# Tuning a nanobody against phosphinothricin N-acetyltransferase

Target, a Terrabacteria group phosphinothricin N-acetyltransferase: METAVEIRMASLADAEEILKIYTPYVTDTAISFEYGVPSLEEFAGRIGRTLEKYPYLAAVEDGRIAGYAYASPFKERAAYGRAVETTVYLRQDCRGRGIGKIIYTALEEVLRKQNILNLNACIGYTDTPDGHLTNASERFHGRMGYKLVGHFTKCGYKFGRWYDMIWMEKLIGEHKKNPEPVISVTKLGDLSGILK

Starting nanobody: EVQLVESGGGLVQPGGSLRLSCAASGFTFDYYRMSWVRQAPGKGLEWVAVIGFFGWLTDYVDSVKGRFTISRDNAKKSLYLQMNSLRAEDTAVYYCARGREGSYRIGLYGIAVRGQGTLVTVSS

Predicted complex (target, then binder):
Amino acid sequence: METAVEIRMASLADAEEILKIYTPYVTDTAISFEYGVPSLEEFAGRIGRTLEKYPYLAAVEDGRIAGYAYASPFKERAAYGRAVETTVYLRQDCRGRGIGKIIYTALEEVLRKQNILNLNACIGYTDTPDGHLTNASERFHGRMGYKLVGHFTKCGYKFGRWYDMIWMEKLIGEHKKNPEPVISVTKLGDLSGILK
Amino acid sequence: EVQLVESGGGLVQPGGSLRLSCAASGFTFDYYRMSWVRQAPGKGLEWVAVIGFFGWLTDYVDSVKGRFTISRDNAKKSLYLQMNSLRAEDTAVYYCARGREGSYRIGLYGIAVRGQGTLVTVSS
Repeated sequence: METAVEIRMASLADAEEILKIYTPYVTDTAISFEYGVPSLEEFAGRIGRTLEKYPYLAAVEDGRIAGYAYASPFKERAAYGRAVETTVYLRQDCRGRGIGKIIYTALEEVLRKQNILNLNACIGYTDTPDGHLTNASERFHGRMGYKLVGHFTKCGYKFGRWYDMIWMEKLIGEHKKNPEPVISVTKLGDLSGILK
Repeated sequence: EVQLVESGGGLVQPGGSLRLSCAASGFTFDYYRMSWVRQAPGKGLEWVAVIGFFGWLTDYVDSVKGRFTISRDNAKKSLYLQMNSLRAEDTAVYYCARGREGSYRIGLYGIAVRGQGTLVTVSS
């Protein structure tokens, strides 16, 4: 990789800068199905809730956050505990430079240390790309080794149009008869080989 | 400037209770995990308890589980430790500690700043 990008754990002090990255995805795209930009307090709360058990990572270039990625529970019931939803957003001017691969690779390595087995990505999709949505996220996840497992037709409405949603899946570990327990991110050992 | 000011220490008999308080200033309190650590006479620092940003995550060293309860009040920028069923081995200076920014870890590795401490003596 030619980029001088460092991956670190986010903190709640990053919330304002990360929210500035997220905001145009809400206001200008159907990549996020949210209609309203969350308040800083609500957004910091989302980061803090994630960090109680899962990684929330920031990609930093030249002292600025270029993108972020995190994991959240796939579903609340205990039986789903080894499955997560993974999410990535890049600052709009930082796309197409390999940063997404770098941060998602780091996220995956942390999740392997937590004994997570299943990664799921929830992705807006359309057969008719427009000014608000292309299938770039579907192609990115495909390059990262995710595979399509579900397609929900016209389940999201935004900007006067109906968009599809797909689920893509990646398995990152063996589904043994007696799987290892999930380890909270707060109880992992030294991650300096993955994070800075 | 970051300040953490502990209070509520004192002399108590075995089996007794104390409530420690910590007043925080100079930083955005809600953005940090908070901990109590202690140092017994002649010993190194021991992590005692941690509480997450909004109070949902708590964890304790095994020797105090079931006897101590950590809590926080983000509106008052305050951290608390309720200590019940105190034992002689709980005698220590207790420090309020702020988590390290960006650290995923709990325990001593996750701590960047501490106060001056408050002495708890458990003695007959």

The target site combines an N-terminal stretch around Met9 and Leu12, a helix bearing Gly48 and Glu52, and a C-terminal loop around Lys187. Every structure and binding change here is a computational prediction, not a measurement.

Numbering runs sequentially along each chain, without an antibody scheme. Mutations are always in the binder, and each mutant is compared with its parent, the best design so far.

## CDR2 and the target helix

Q: Binder Asp30 grazes target Leu12, while Phe53 rests against target Leu12, Gly48 and Leu51. Is predicted binding lower or higher after Asp30Ser/Phe53Tyr?

A: Higher, and both are kept. Ser30 still grazes Leu12, Tyr53 loses Leu51, and binder Arg105 gains a salt bridge to target Asp190. That bridge may help, but neither mutation can be credited alone.

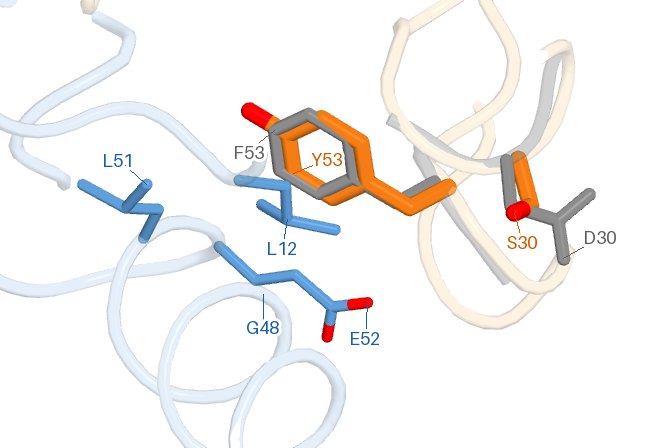
Asp30Ser/Phe53Tyr near target Leu12, Gly48 and Leu51, with old side chains gray, new ones orange and target residues blue. Dashes in these pictures mark polar contacts in a single prediction; only those that persist from model to model count as bonds in the text.

Q: Binder Trp56 lies against target Arg49 and Glu52. Is Trp56Tyr harmful or helpful to the complex?

A: Harmful, the model predicts. Tyr56 only brushes Glu52, so the smaller ring probably covers too little of the helix in this parent.

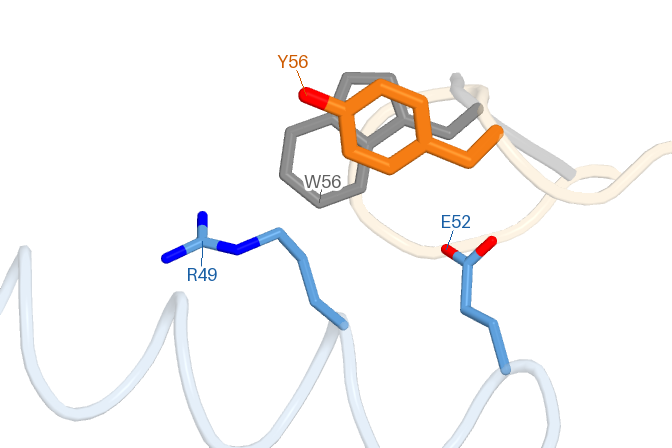
Trp56Tyr beside target Arg49 and Glu52.

Q: Binder Ile106 contacts target Thr186 and Lys187, sharing a backbone hydrogen bond with Thr186. Claim: Trp56Tyr/Ile106Leu, which also alters the ring against the helix, binds better than the parent. Agree or disagree?

A: Disagree; predicted binding is far worse, with no reliable placement on the target. Trp56Tyr alone costs less, suggesting that leucine's different branching adds damage.

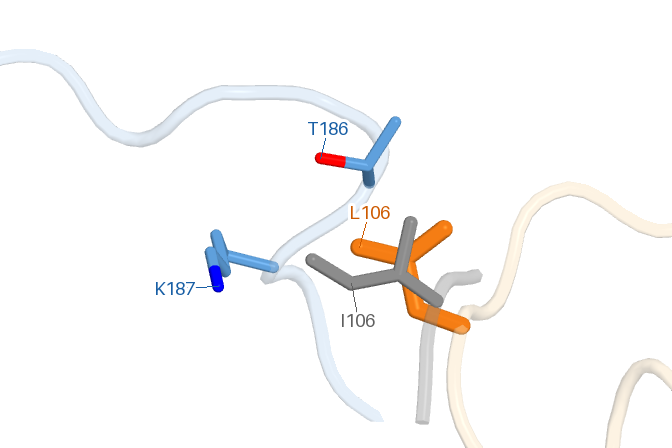
Ile106Leu beside target Thr186 and Lys187.

Q: Binder Gly52 and Ala112 lack steady contacts, Tyr53 meets target Leu12 and Gly48, and Gly102 skims target Met9 and Ser11. Is predicted binding lower or higher after Gly52Phe/Tyr53Phe/Gly102Asn/Ala112Gly?

A: Higher, and all four carry forward. Phe52 spans target Glu52 and Thr186, and Phe53 regains target Leu51. Asn102 lies against target Arg8 and hydrogen-bonds to Ser11 and the Met9 backbone, while Gly112 stays clear. Binder Trp56 gains a hydrogen bond to Glu52, though some C-terminal loop packing is lost. Filling space beside the former glycines plausibly helps, but the effects are not separated.

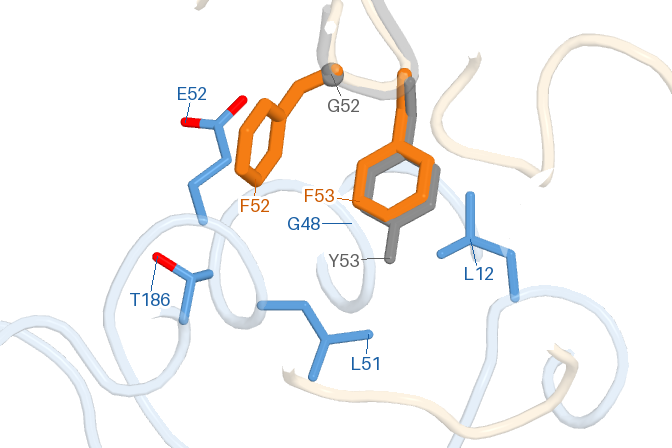
Gly52Phe/Tyr53Phe among target Leu12, Leu51, Glu52 and Thr186.

## Between the helix and the C-terminal loop

Q: Binder Arg33 lightly touches target Leu51 and Thr186. Is Arg33Asp harmful or helpful?

A: Very harmful in the prediction, which finds no dependable pose. Such light contacts do not explain this, though an acid may be unwelcome near target Glu52.

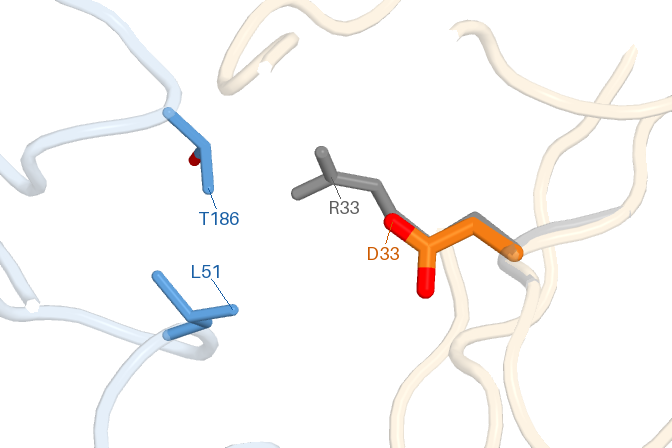
Arg33Asp, overlaid on the parent's pose, near target Leu51 and Thr186.

Q: Binder Phe53 covers the target's Leu12 patch, Asp59 forms a salt bridge with target Lys187, and Ile106 touches that lysine. Binder Tyr104 contacts target Met9 and Leu191 and hydrogen-bonds to the loop backbone. Claim: Phe53Arg/Asp59Lys/Tyr104Lys/Ile106Val binds better. Agree or disagree?

A: Disagree; it is predicted to bind far worse and cannot be placed confidently. Charges on hydrophobic patches and lysine facing lysine are both plausible causes.

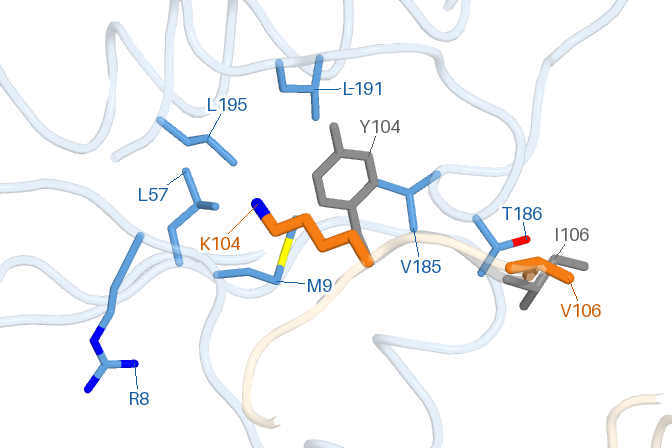
Tyr104Lys/Ile106Val, overlaid on the parent's pose, near target Met9, Thr186 and Leu191.

Q: Binder Tyr31 contacts target Leu12, Ala13 and Ala44, binder Leu57 meets target Glu52, and Phe53 and Tyr104 sit as before. Is predicted binding lower or higher after Tyr31Lys/Phe53Asp/Leu57Phe/Tyr104Ser?

A: Much lower, with no trustworthy pose. Replacing three contacting rings with polar or charged groups probably removes too much packing.

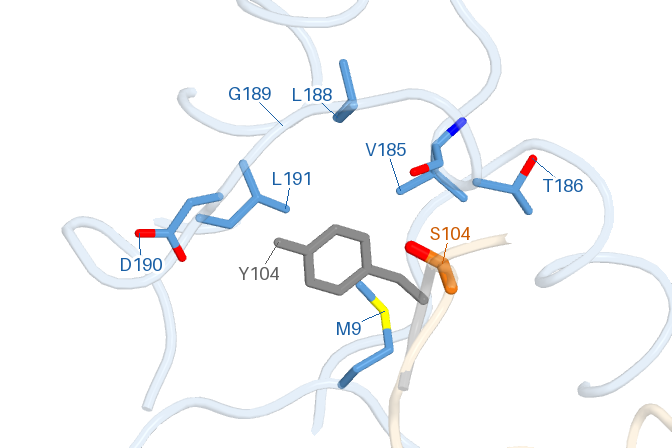
Tyr104Ser, overlaid on the parent's pose, near target Met9, Gly189 and Leu191.

Q: Binder Phe52 bridges target Glu52 and Thr186, and Phe53 touches target Leu12, Gly48 and Leu51. Is Phe52Gly/Phe53Tyr harmful or helpful?

A: Harmful, by prediction. Tyr53 keeps those partners, but Gly52 has none. Despite some new packing elsewhere, hydrogen bonds to target Glu52 and Ser11 vanish. The missing ring at 52 is a likely contributor.

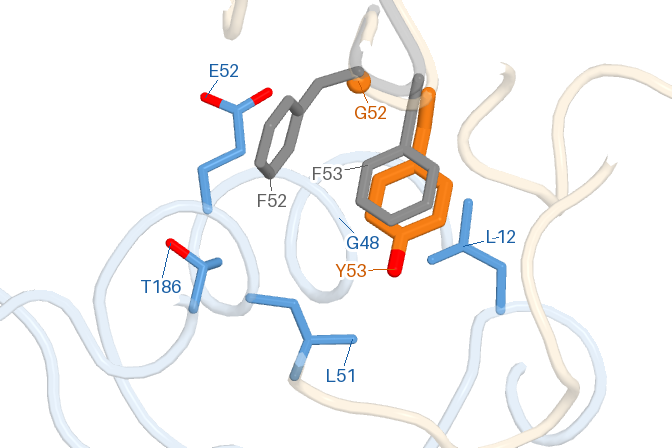
Phe52Gly/Phe53Tyr among target Leu12, Leu51, Glu52 and Thr186.

## CDR3 and the N-terminal stretch

Q: Binder Asn102 touches target Arg8 and hydrogen-bonds to target Met9 and Ser11. Claim: Asn102Asp binds better. Agree or disagree?

A: Disagree; computed binding is far worse. Asp102 merely skims Met9, and binder Glu101 loses its bond to Ser11. Aspartate has asparagine's shape but cannot donate a side-chain hydrogen bond, which seems to outweigh any attraction to Arg8.

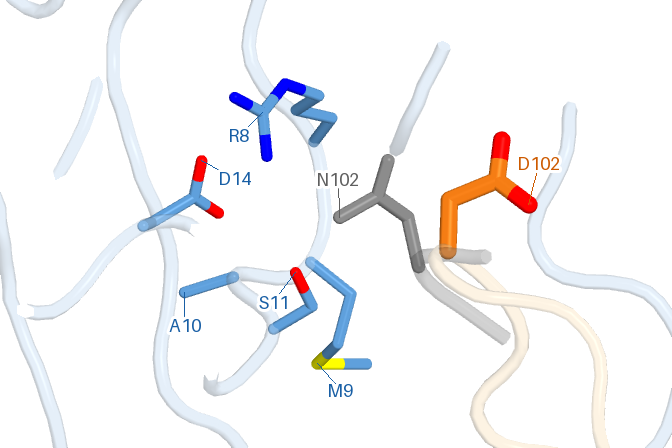
Asn102Asp beside target Arg8, Met9 and Ser11.

Q: With Asn102 bonded as before and binder Ile106 against target Lys187, is predicted binding lower or higher after Asn102Gly/Ile106Val?

A: Lower. Val106 makes a backbone hydrogen bond with target Thr186, but Gly102 only grazes target Met9, Ala10 and Ser11. The new bond apparently cannot replace the amide's contacts.

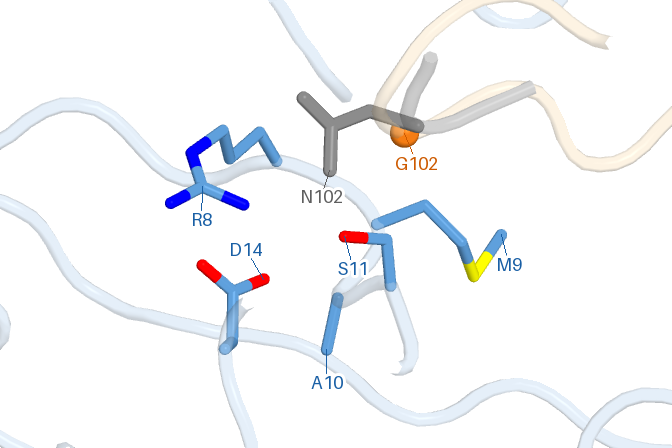
Asn102Gly beside target Met9, Ala10 and Ser11.

## The helix face

Q: Binder Trp56 now hydrogen-bonds to target Glu52 while lying against it and Arg49. Is Trp56Tyr harmful or helpful in this parent?

A: Helpful, the model predicts, and it is kept. Tyr56 leaves Arg49 but both packs against and hydrogen-bonds to Glu52, and binder Arg105 gains contact with target Gly189. The same mutation hurt earlier, so context matters; perhaps binder Phe52 now helps position the glutamate.

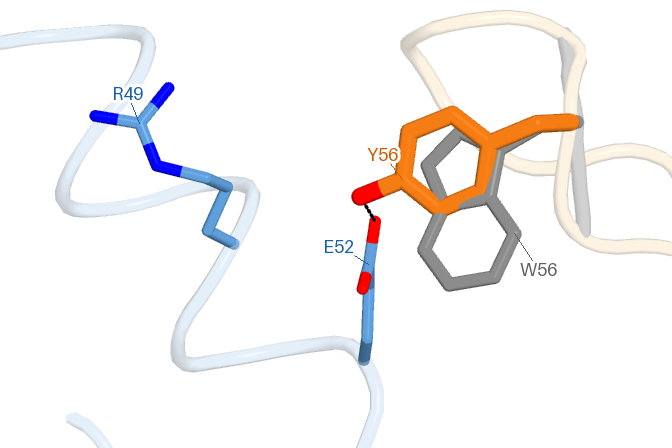
Trp56Tyr beside target Arg49 and Glu52.

Q: Binder Arg33 hydrogen-bonds to the target Leu51 backbone, and Phe53 contacts target Leu12 and Gly48. Claim: Arg33Tyr/Phe53Trp binds better. Agree or disagree?

A: Disagree; expected binding is far worse, and no convincing pose emerges. Losing arginine, crowding the helix with tryptophan, or both could be responsible.

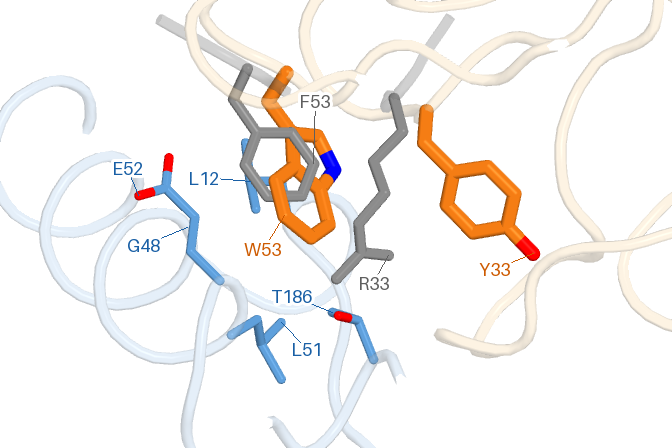
Arg33Tyr/Phe53Trp near target Leu12, Gly48 and Leu51.

## CDR3 and its CDR2 partners

Q: Binder Gly99 and Gly110 make no lasting target contact. Is predicted binding lower or higher after Gly99Tyr/Gly110Ser?

A: Higher, and both carry forward, although neither new residue steadily touches the target. Binder Phe53 regains target Leu51, while hydrogen bonds to the backbone of target Leu51 and Gly189 disappear. The contacts leave the gain unexplained; replacing glycines may stiffen CDR3.

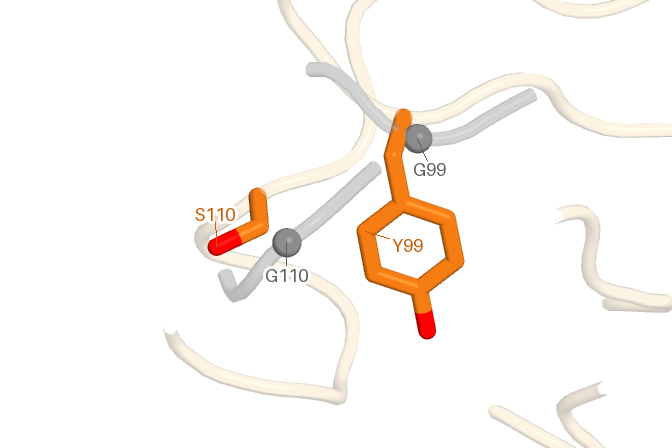
Gly99Tyr/Gly110Ser, with no target residue near enough to draw.

Q: Binder Phe53 covers target Leu12, Gly48 and Leu51, while Asn102 meets target Arg8 and bonds to the Met9 backbone. Is Phe53Lys/Asn102Ile harmful or helpful?

A: Severely harmful in the model, leaving no reliable pose. The chemistry looks mismatched twice: a charge faces leucines, and a hydrocarbon replaces a hydrogen-bonding group.

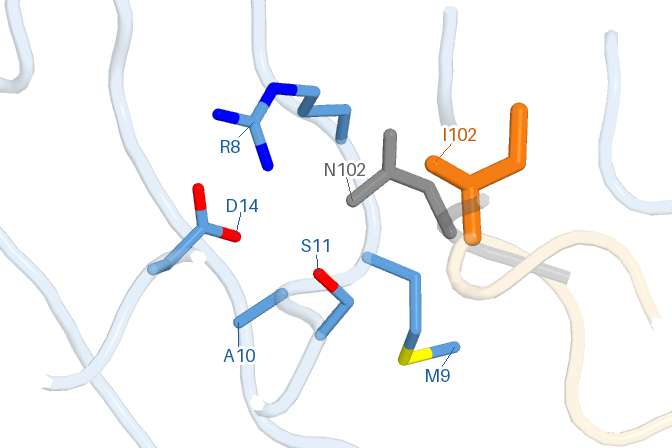
Asn102Ile, overlaid on the parent's pose, near target Arg8, Met9 and Ser11.

Q: Binder Tyr104 contacts target Met9 and Leu191 and hydrogen-bonds to the latter's backbone, while Phe53 sits as before. Claim: Phe53Tyr/Tyr104Phe binds better. Agree or disagree?

A: Disagree; it is predicted to bind worse. Phe104 keeps its packing and adds target Val185 but loses the hydrogen bond, and Tyr53 loses target Leu51. Either loss may matter.

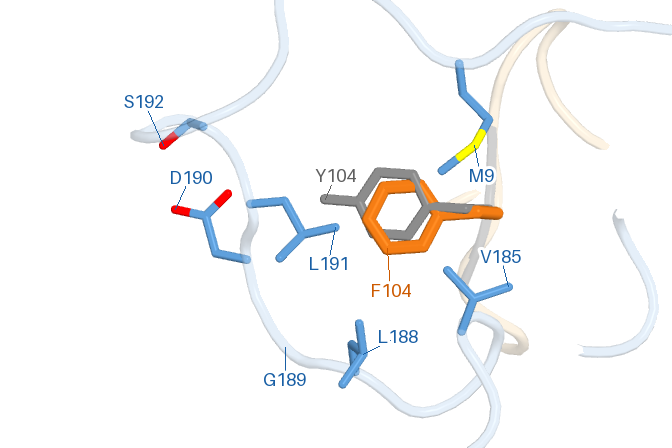
Tyr104Phe among target Met9, Val185 and Leu191.

Q: Binder Phe52 touches target Glu52 and Thr186, and Asn102 engages target Arg8 and Met9. Is predicted binding lower or higher after Phe52Gly/Asn102Gly?

A: Lower. Gly52 loses contact and Gly102 only skims the surface. Binder Arg33 recovers its bond to target Leu51, but binder Glu101 loses its bond to target Ser11. The glycines probably leave useful surface uncovered.

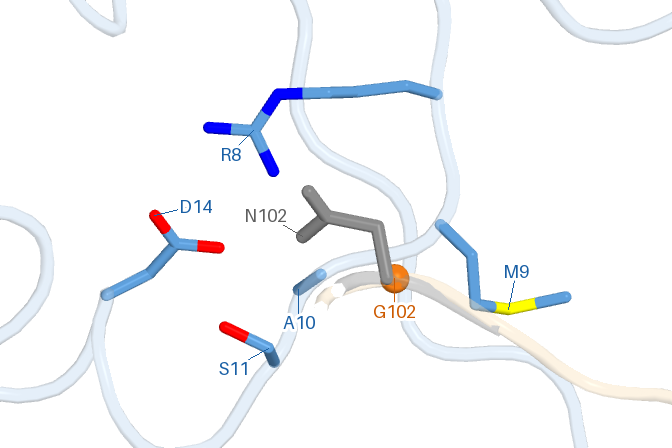
Asn102Gly beside target Arg8, Met9 and Ser11.

## The whole interface

The best design carries Asp30Ser/Gly52Phe/Trp56Tyr/Gly99Tyr/Gly102Asn/Gly110Ser/Ala112Gly. It has a confidently modelled interface and is predicted to bind far better than the start.

Final sequence: EVQLVESGGGLVQPGGSLRLSCAASGFTFSYYRMSWVRQAPGKGLEWVAVIFFFGYLTDYVDSVKGRFTISRDNAKKSLYLQMNSLRAEDTAVYYCARYRENSYRIGLYSIGVRGQGTLVTVSS

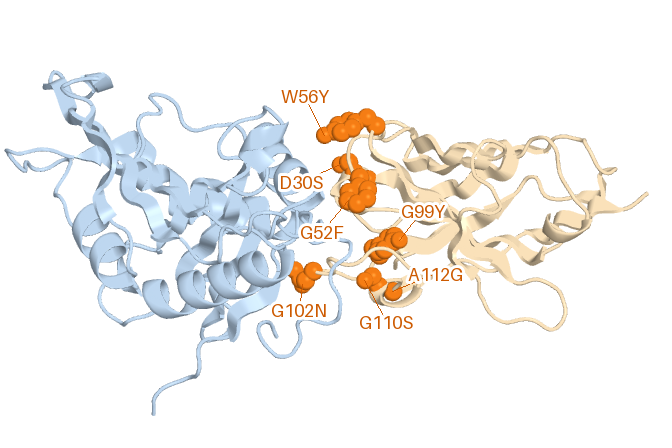
The final complex, with the target pale blue, the binder pale orange and side chains that differ from the start as orange spheres.

Along the target helix, the predictions favor aromatic binder residues: Tyr31 and Phe53 around target Leu12, Phe54 over target Gly45 and Gly48, and Phe52 and Tyr56 together at target Glu52. In CDR3, they favor an amide at 102 for the target Met9 backbone, Glu101 for target Ser11, and Tyr104 and Ile106 for the C-terminal loop, where binder Asp59 also pairs with target Lys187. Tyr99 and Ser110 help as a pair without steady contact.

The predictions argue most directly against aspartate at binder positions 33 and 102. Combined mutants also caution against charge or extra bulk at 53, glycine at 52 or 102, leucine at 106, and giving up tyrosine at 104.